# Minibinder replacements against a hemerythrin-like protein

The target was a hemerythrin-like domain-containing protein from Burkholderiales, possibly a single domain of it. Its binding site was a mostly helical surface with an adjoining loop, mixing hydrophobic and charged side chains.

Target sequence: MAHLNWTPDLETGIREIDGQHKRIVDYINQLYDARDHHDREAVGAVIDEMVDYTLSHFAFEESLMADAGYMFAGPHKKVHDLFTRKVGEYRMRFEAGEDVASELHAMLSRWLFNHIRNDDRSYADAVKVYLKNVSHGEADMKAQIKEELIRELQLKKKRGFFARMFGRDD

Starting binder, 72 residues: MEEAFEYLVNMFRFIMASLADLGELEEEDFDEAFERFLEYLASLDREELERLVEEVEGMDDEEMIDFLERFR

Co-folded model of the target and the binder:
């Protein structure tokens, strides 16, 4: 109903992840504002930007979890996949003309907080240990290369590309 | 092995909680489903648990949802 507020209990302690989570909260609040102003074009733009950013965020998290050997990386990825499927359904309903903004905002607000507090916090210790152990040169360069690659994929992506990757052709 | 059991328990918790937050599952059913899932896992030996982990890892979203529905 109102804007989401960032609270310290959402912090993983991993700078890049916390920053990305804050950006997602900002997108959710932008969705609220666009809905509150009855601005369908703004709703559509926010949905598209939020989806693209969230997918890139998930890819980054999944890469870190895999590199750290986090035991529950697989289940965590399945949670990400289910969310992506659900958001894809909202995107399709929106493109078909449905007014989905209030329903989507409520779902994102509930899901994000629970996901961050329960699922993302769970990997935080393992990833922080990994980053510390390998920060002495080689792993910093590897992580830096991965960030550059993810950033390049973000710059090269188009809606069509992501639609094909996530079954948008229905 | 204890790792396979822990993996499956956490997988169930993470995925069922997510389905509830996505509006795909009623929260009232979660505790009973979790109890049934634990009973199912308790009936499996180590080799069976490890095989189940491999099966779950290979499931797509629809297969995963179908699998978890067995315990509702």
């Amino acid at each position: 109903m109102a804007h989401l507020n960032w609270t310290p209990d959402l912090e993983t302690g991993i700078r890049e992840i916390d920053g990305q989570h804050k950006r997602i909260v900002d997108y959710i609040n932008q969705l609220y504002d666009a809905r509150d102003h009855h601005d369908r074009e703004a709703v559509g733009a926010v949905i598209d930007e939020m989806v693209d950013y969230t997918l890139s965020h998930f890819a980054f998290e999944e890469s870190l979890m895999a590199d750290a050997g986090y035991m529950f990386a697989g289940p965590h990825k399945k949670v990400h996949d289910l969310f992506t499927r659900k958001v894809g359904e909202y995107r399709m309903r929106f493109e078909a003309g449905e007014d989905v903004a209030s329903e989507l905002h409520a779902m994102l607000s509930r899901w994000l907080f629970n996901h961050i507090r329960n699922d993302d916090r769970s990997y935080a210790d393992a990833v922080k240990v990994y980053l510390k152990n390998v920060s002495h040169g080689e792993a910093d360069m590897k992580a830096q290369i991965k960030e550059e690659l993810i950033r390049e994929l973000q710059l090269k992506k188009k809606r069509g590309f992501f639609a094909r990757m996530f079954g948008r052709d229905d | 092995m204890e790792e396979a059991f822990e993996y499956l328990v956490n997988m169930f918790r993470f995925i069922m909680a997510s389905l509830a937050d996505l509006g795909e599952l009623e929260e009232e059913d979660f505790d009973e489903a979790f109890e049934r899932f634990l009973e199912y896992l308790a009936s499996l030996d180590r080799e069976e648990l490890e095989r189940l982990v491999e099966e779950v890892e290979g499931m797509d979203d629809e297969e995963m949802i179908d699998f978890l529905e067995r315990f509702r």

The binder's first helix ran from target Met71 and Phe72, past Pro75, to Trp111, while its later helices met target Lys78 and Leu82. All structures and effects on binding here were computed, not measured. Each mutant was made from, and compared with, the working design, meaning the best binder up to that point.

## 1. Glu6 to Ile, Asn10 to Asp

Changing Glu6 to Ile and Asn10 to Asp was expected to lower affinity. In the first helix, Ile6 only grazed target Met71 and Phe72, where Glu6 had rested, while Asp10 still met Phe72. Looser packing or a charge beside that ring could have been responsible.

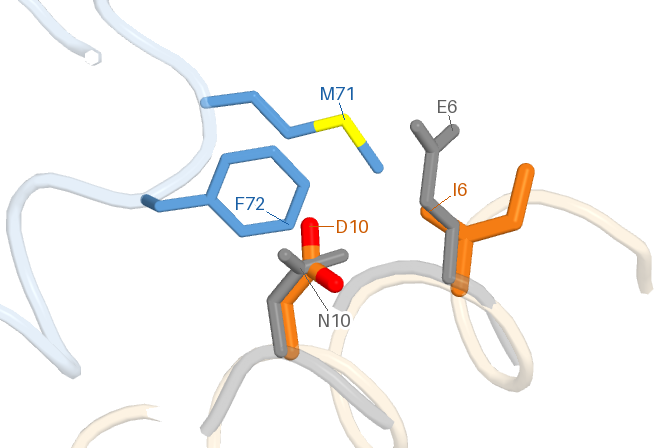
Glu6 to Ile and Asn10 to Asp near target Met71 and Phe72, with old side chains gray, new ones orange and target residues blue. Each close-up shows one of several predicted models, with close polar atoms joined by dashes; some don't hold up in repeat predictions, and the text doesn't count them.

## 2. Glu6 to Arg, Ile15 to Thr

With Glu6 changed to Arg and Ile15 to Thr, predicted binding went down. Arg6 kept target Met71 but lost Phe72. The smaller, more polar Thr15, midway along the first helix, met target Leu82 instead of Lys78. Neither replacement could be blamed individually.

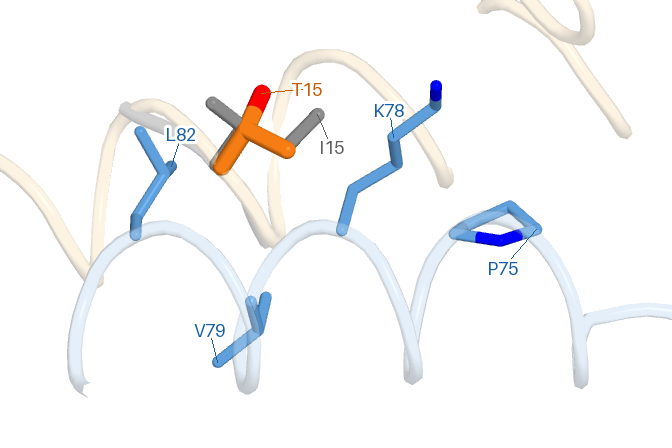
Ile15 to Thr, with target Pro75, Lys78, Val79 and Leu82.

## 3. Glu6 to Arg

What Glu6 to Arg did alone was leave predicted binding about as it was. Target Phe72 again lost its contact, so neither that contact nor the charge here seemed important. The previous decline probably involved Thr15, alone or in combination.

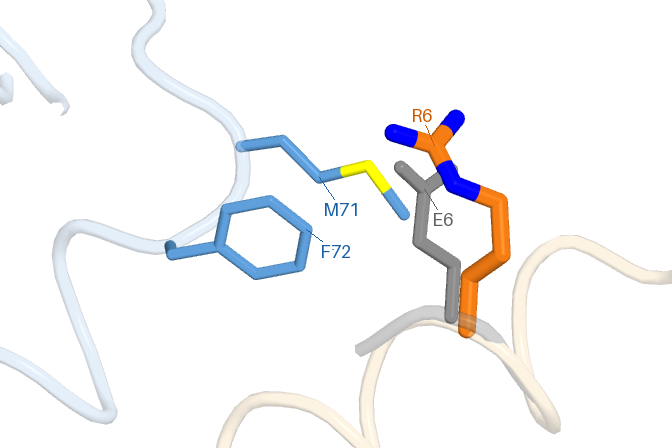
Glu6 to Arg beside target Met71 and Phe72.

## 4. Phe14 to Pro

In the model, Phe14 to Pro left the binder roughly no better or worse. Phe14 had leaned on target Phe72, whereas Pro14 only brushed Val79 and Asp119. Since even a residue that strains helices was tolerated, the original ring may have contributed little.

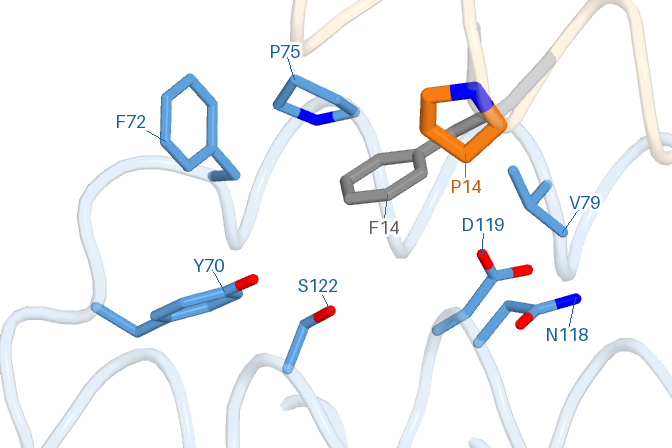
Phe14 to Pro, with target Phe72, Val79 and Asp119.

## 5. Asp21 to Pro

Asp21 to Pro was expected to reduce affinity. Near the end of the first helix, proline stayed against target Arg110, Trp111 and Asn114 but lost the hydrogen bond to Asn114. Binder Ser18 also lost its bond to Trp111, suggesting that these polar links mattered.

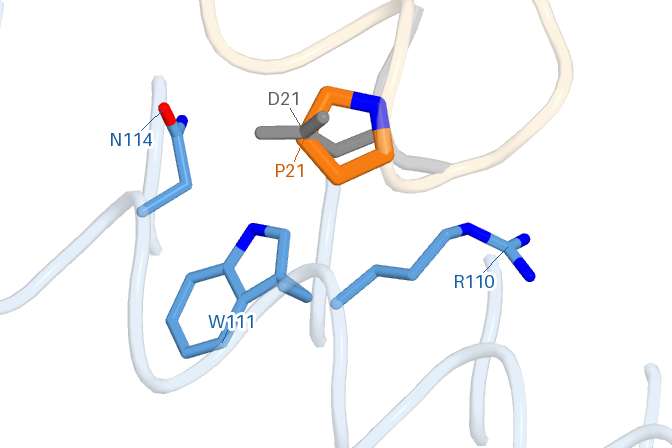
Asp21 to Pro facing target Arg110, Trp111 and Asn114.

## 6. Glu3 to Asp

When Glu3 became Asp, predicted binding stayed essentially flat. The shorter side chain scarcely reached target Met71, so this contact at the start of the helix appeared dispensable.

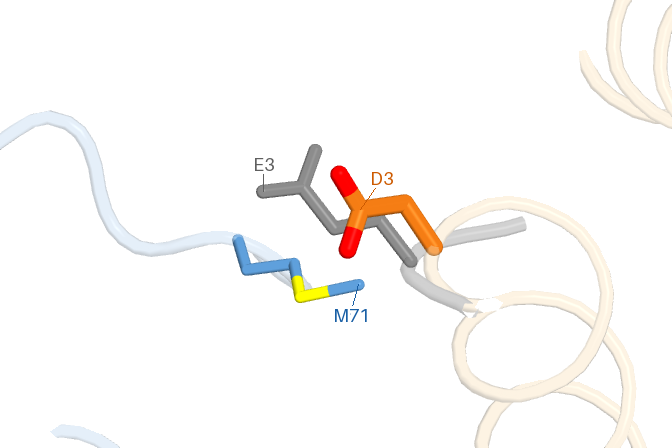
Glu3 to Asp near target Met71.

## 7. Tyr7 to Gln

Tyr7 to Gln sharply reduced predicted binding. The tyrosine had covered target Pro75, while glutamine met Met71 instead. Farther away, binder Val56 lost its backbone hydrogen bond to target Lys78, and binder Asp61 left Leu82 and Arg85. Aromatic rings stack well against proline, and this one may have helped seat the whole binder.

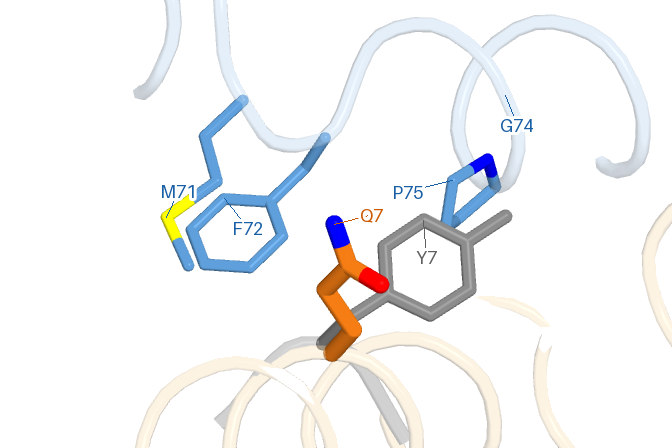
Tyr7 to Gln, with target Met71, Phe72 and Pro75.

## 8. Phe14 to Met

In the model, Phe14 to Met made the binder better at binding. Methionine exchanged the contact with target Phe72 for Pro75 and His76, perhaps because its flexible chain followed that helix more closely than a rigid ring. This mutant became the working design.

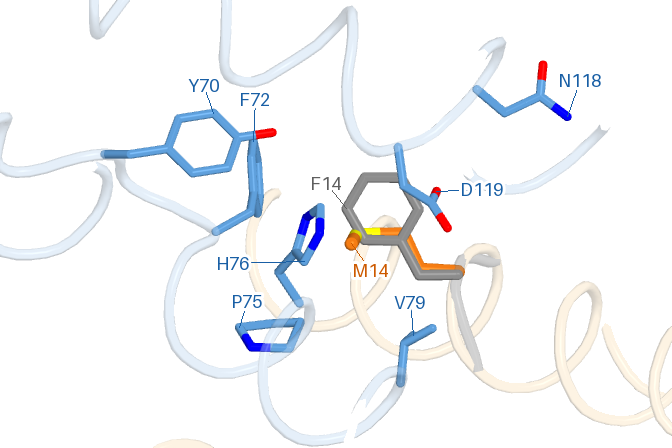
Phe14 to Met, with target Phe72, Pro75 and His76.

## 9. Met14 to Leu

Met14 to Leu was expected to lower affinity. Leucine touched target Pro75, Val79 and Asp119 but missed His76. Hydrophobicity alone was apparently insufficient, and methionine's unbranched reach may have been the difference.

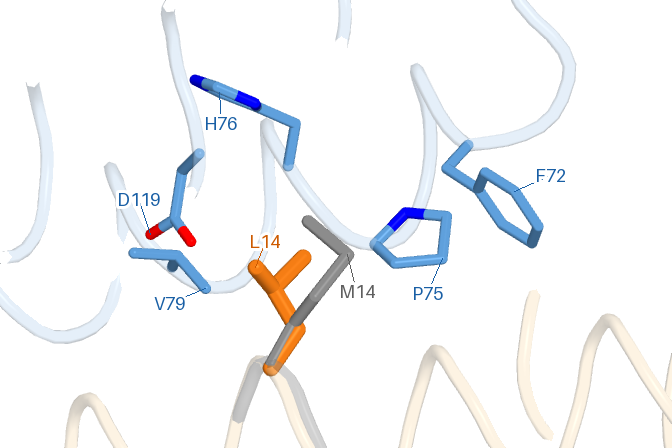
Met14 to Leu, with target Pro75, His76, Val79 and Asp119.

## 10. Tyr7 to Trp, Leu22 to Trp

With both Tyr7 and Leu22 changed to Trp, predicted binding went up. Trp7 kept the contacts that tyrosine was by then making with target Phe72 and Pro75, and added packing against Met71 and a hydrogen bond to its backbone, which the indole NH can donate. At the helix's other end, Trp22 met the same target residues as leucine: Leu82, Phe83, Lys86, Met107 and Trp111. Both replacements entered the working design, their separate contributions unresolved.

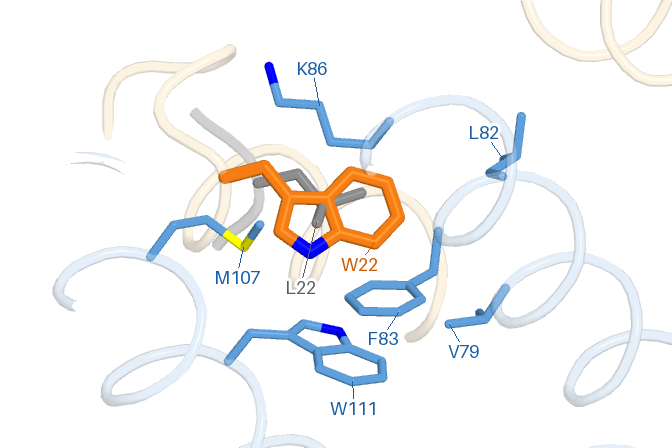
Leu22 to Trp among target Leu82, Phe83, Lys86, Met107 and Trp111.

## 11. Met11 to Phe, Trp22 to Leu

Together, Met11 to Phe and Trp22 to Leu left predicted binding much as it was. Phe11 kept target Pro75 and added Lys78, while Leu22 retained tryptophan's partners. This hinted that Trp7 had mattered more in the preceding gain, although Phe11 could have masked a loss.

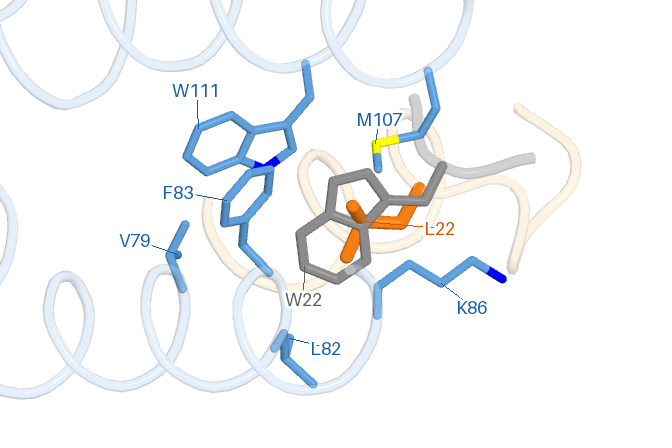
Trp22 to Leu among target Leu82, Phe83, Met107 and Trp111.

## 12. Trp22 to Met

In the model, Trp22 to Met made the binder about as good as before. Methionine reached the same largely hydrophobic target patch around Phe83 and Met107, which seemed to accept greasy side chains of several shapes.

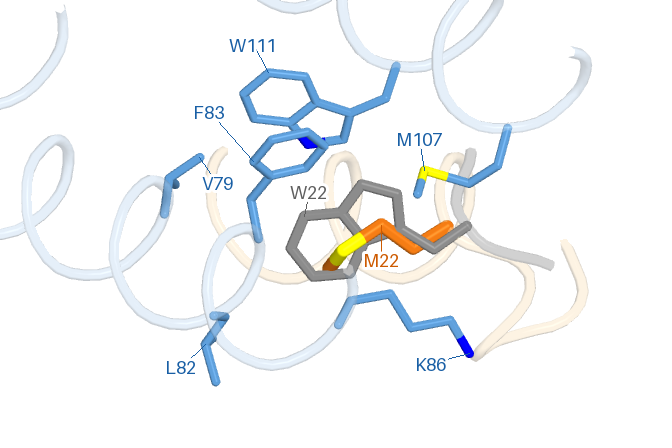
Trp22 to Met among target Leu82, Phe83, Met107 and Trp111.

## 13. Glu3 to Arg, Glu24 to Asp

Glu3 to Arg with Glu24 to Asp was expected to leave affinity largely intact. Arg3 still lay against target Met71. In the loop after the first helix, Asp24 kept the salt bridge to target Lys86, giving up packing there but also escaping the like charge of Glu89. Those effects may have cancelled.

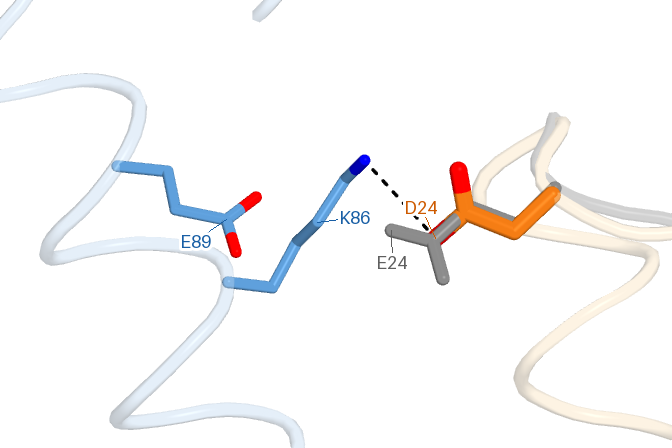
Glu24 to Asp near target Lys86 and Glu89.

## 14. Glu24 to Pro, Ile65 to Ala

When Glu24 became Pro and Ile65 became Ala, predicted binding fell steeply. Neither new residue held a lasting target contact. The salt bridge to Lys86 disappeared, as did the fourth helix's packing through Ile65 against target Leu82 and Arg85. Either loss could have been costly.

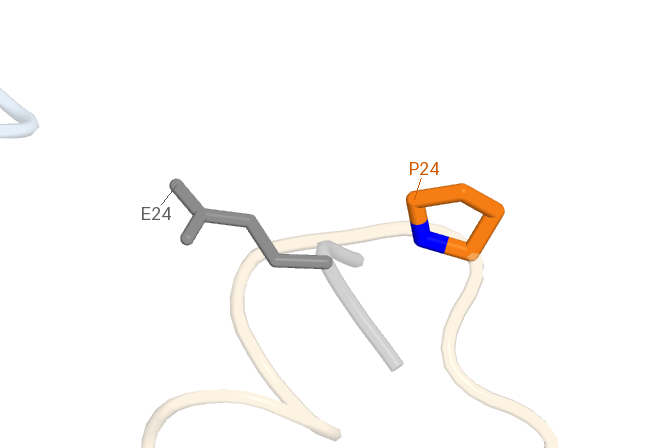
Glu24 to Pro, with the old binder laid onto the new pose and no target residue close enough to draw.

## 15. Met14 to Tyr, Ile65 to Val

Met14 to Tyr with Ile65 to Val greatly reduced predicted binding. Tyr14 gained a hydrogen bond to target Tyr70 but, like leucine, missed His76. The shorter Val65 hardly reached target Leu82 and Arg85. The new bond apparently could not offset poorer packing at one or both positions.

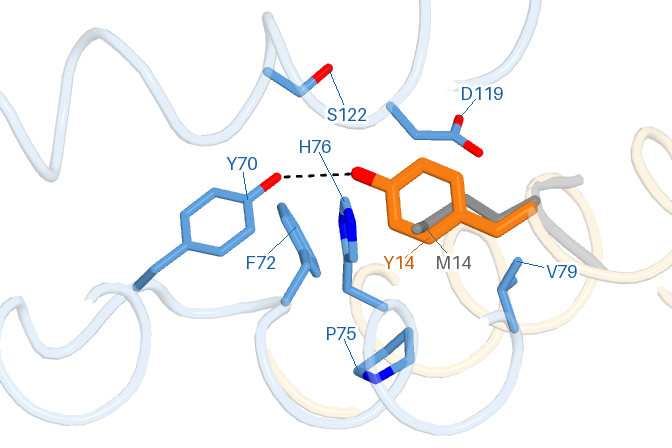
Met14 to Tyr, with target Tyr70, Pro75, His76, Val79 and Asp119.

## 16. Ile15 to Phe, Asp21 to Glu

In the model, Ile15 to Phe with Asp21 to Glu left the binder worse at binding. Phe15 added target Lys78 to its Leu82 contact. Glu21 kept the Asn114 hydrogen bond and gained a salt bridge and backbone hydrogen bond to target Arg110, but left Trp111. Binder Val56 and Ile65 lost packing against Lys78 and Leu82, respectively, so the added bulk may have displaced useful contacts.

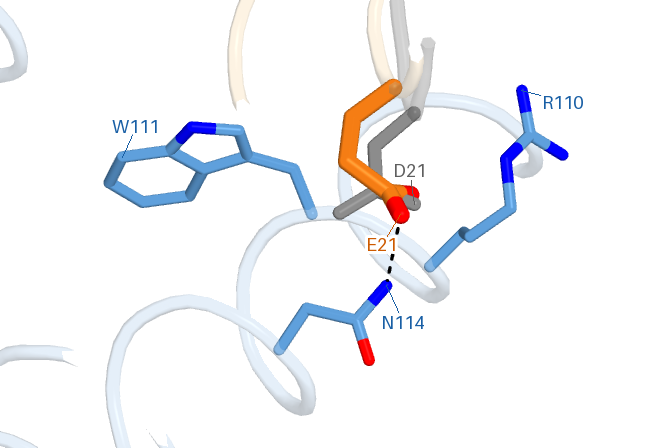
Asp21 to Glu facing target Arg110, Trp111 and Asn114.

## 17. Ile15 to Thr

Ile15 to Thr was expected to leave affinity about the same. Threonine, branched like isoleucine, preserved the contact with target Leu82. The decline in mutant 2 may therefore have depended on Arg6 or on the earlier background, and the contacts did not settle which.

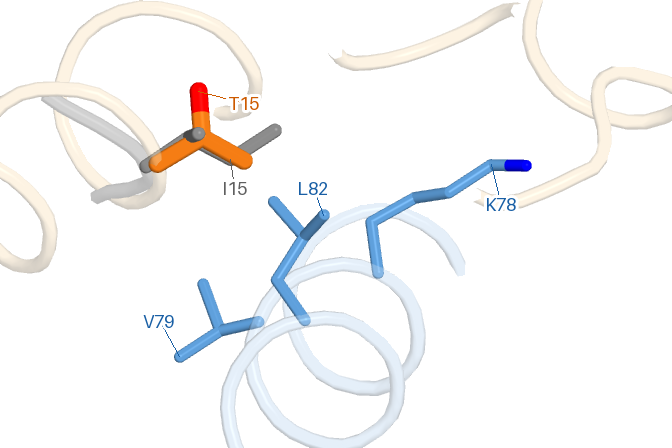
Ile15 to Thr, with target Lys78, Val79 and Leu82.

## 18. Asp21 to Ile, Glu57 to Tyr

With Asp21 changed to Ile and Glu57 to Tyr, predicted binding dropped a long way. Ile21 stayed against target Arg110, Trp111 and Asn114 and made a backbone hydrogen bond to Arg110, but lost the bond to Asn114. In the third helix, Tyr57 made a backbone hydrogen bond to target Lys78, which glutamate had only skimmed. The Asn114 loss echoed Pro21, though Tyr57 could also have contributed.

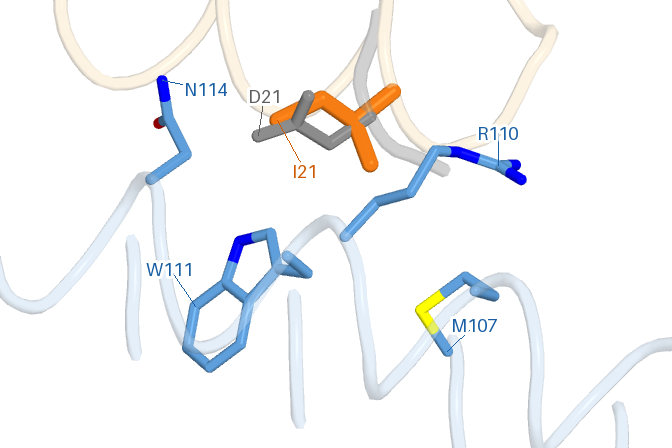
Asp21 to Ile, with target Met107, Arg110, Trp111 and Asn114.

## What the predictions favored

The best design was mutant 10, carrying Tyr7 to Trp, Phe14 to Met and Leu22 to Trp. It was predicted to bind far better than the starting binder, with a confidently modelled interface.

Final sequence: MEEAFEWLVNMFRMIMASLADWGELEEEDFDEAFERFLEYLASLDREELERLVEEVEGMDDEEMIDFLERFR

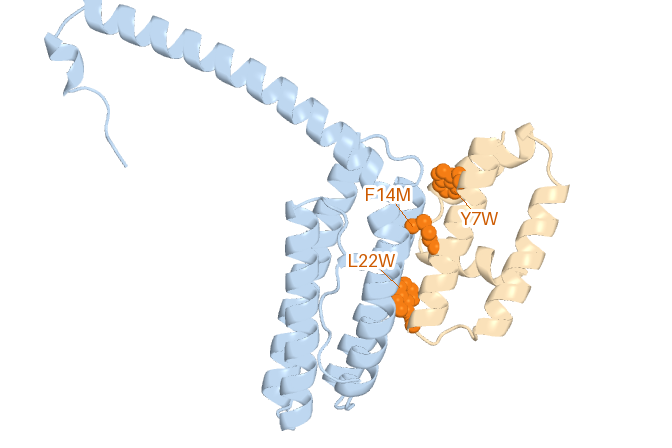
The final complex, with the target pale blue, the binder pale orange and side chains that differ from the start as orange spheres.

The predictions favored an aromatic residue at binder position 7 over target Pro75, and a flexible methionine at 14 reaching His76. Position 22 accepted tryptophan, methionine or leucine against the patch around target Phe83 and Trp111. Aspartate at 21, hydrogen bonded to target Asn114, was never bettered. Paired replacements also suggested keeping an acid at 24 for target Lys86 and a full-sized hydrophobic residue at 65 for Leu82 and Arg85.

Binder positions 3 and 6 tolerated charge reversal. The changes to avoid, on these predictions, were losing the ring at 7, replacing methionine at 14 with leucine, and putting proline at 21. With less certainty, they also included shrinking Ile65 or adding bulk at 15 and 21, even where that brought a new salt bridge.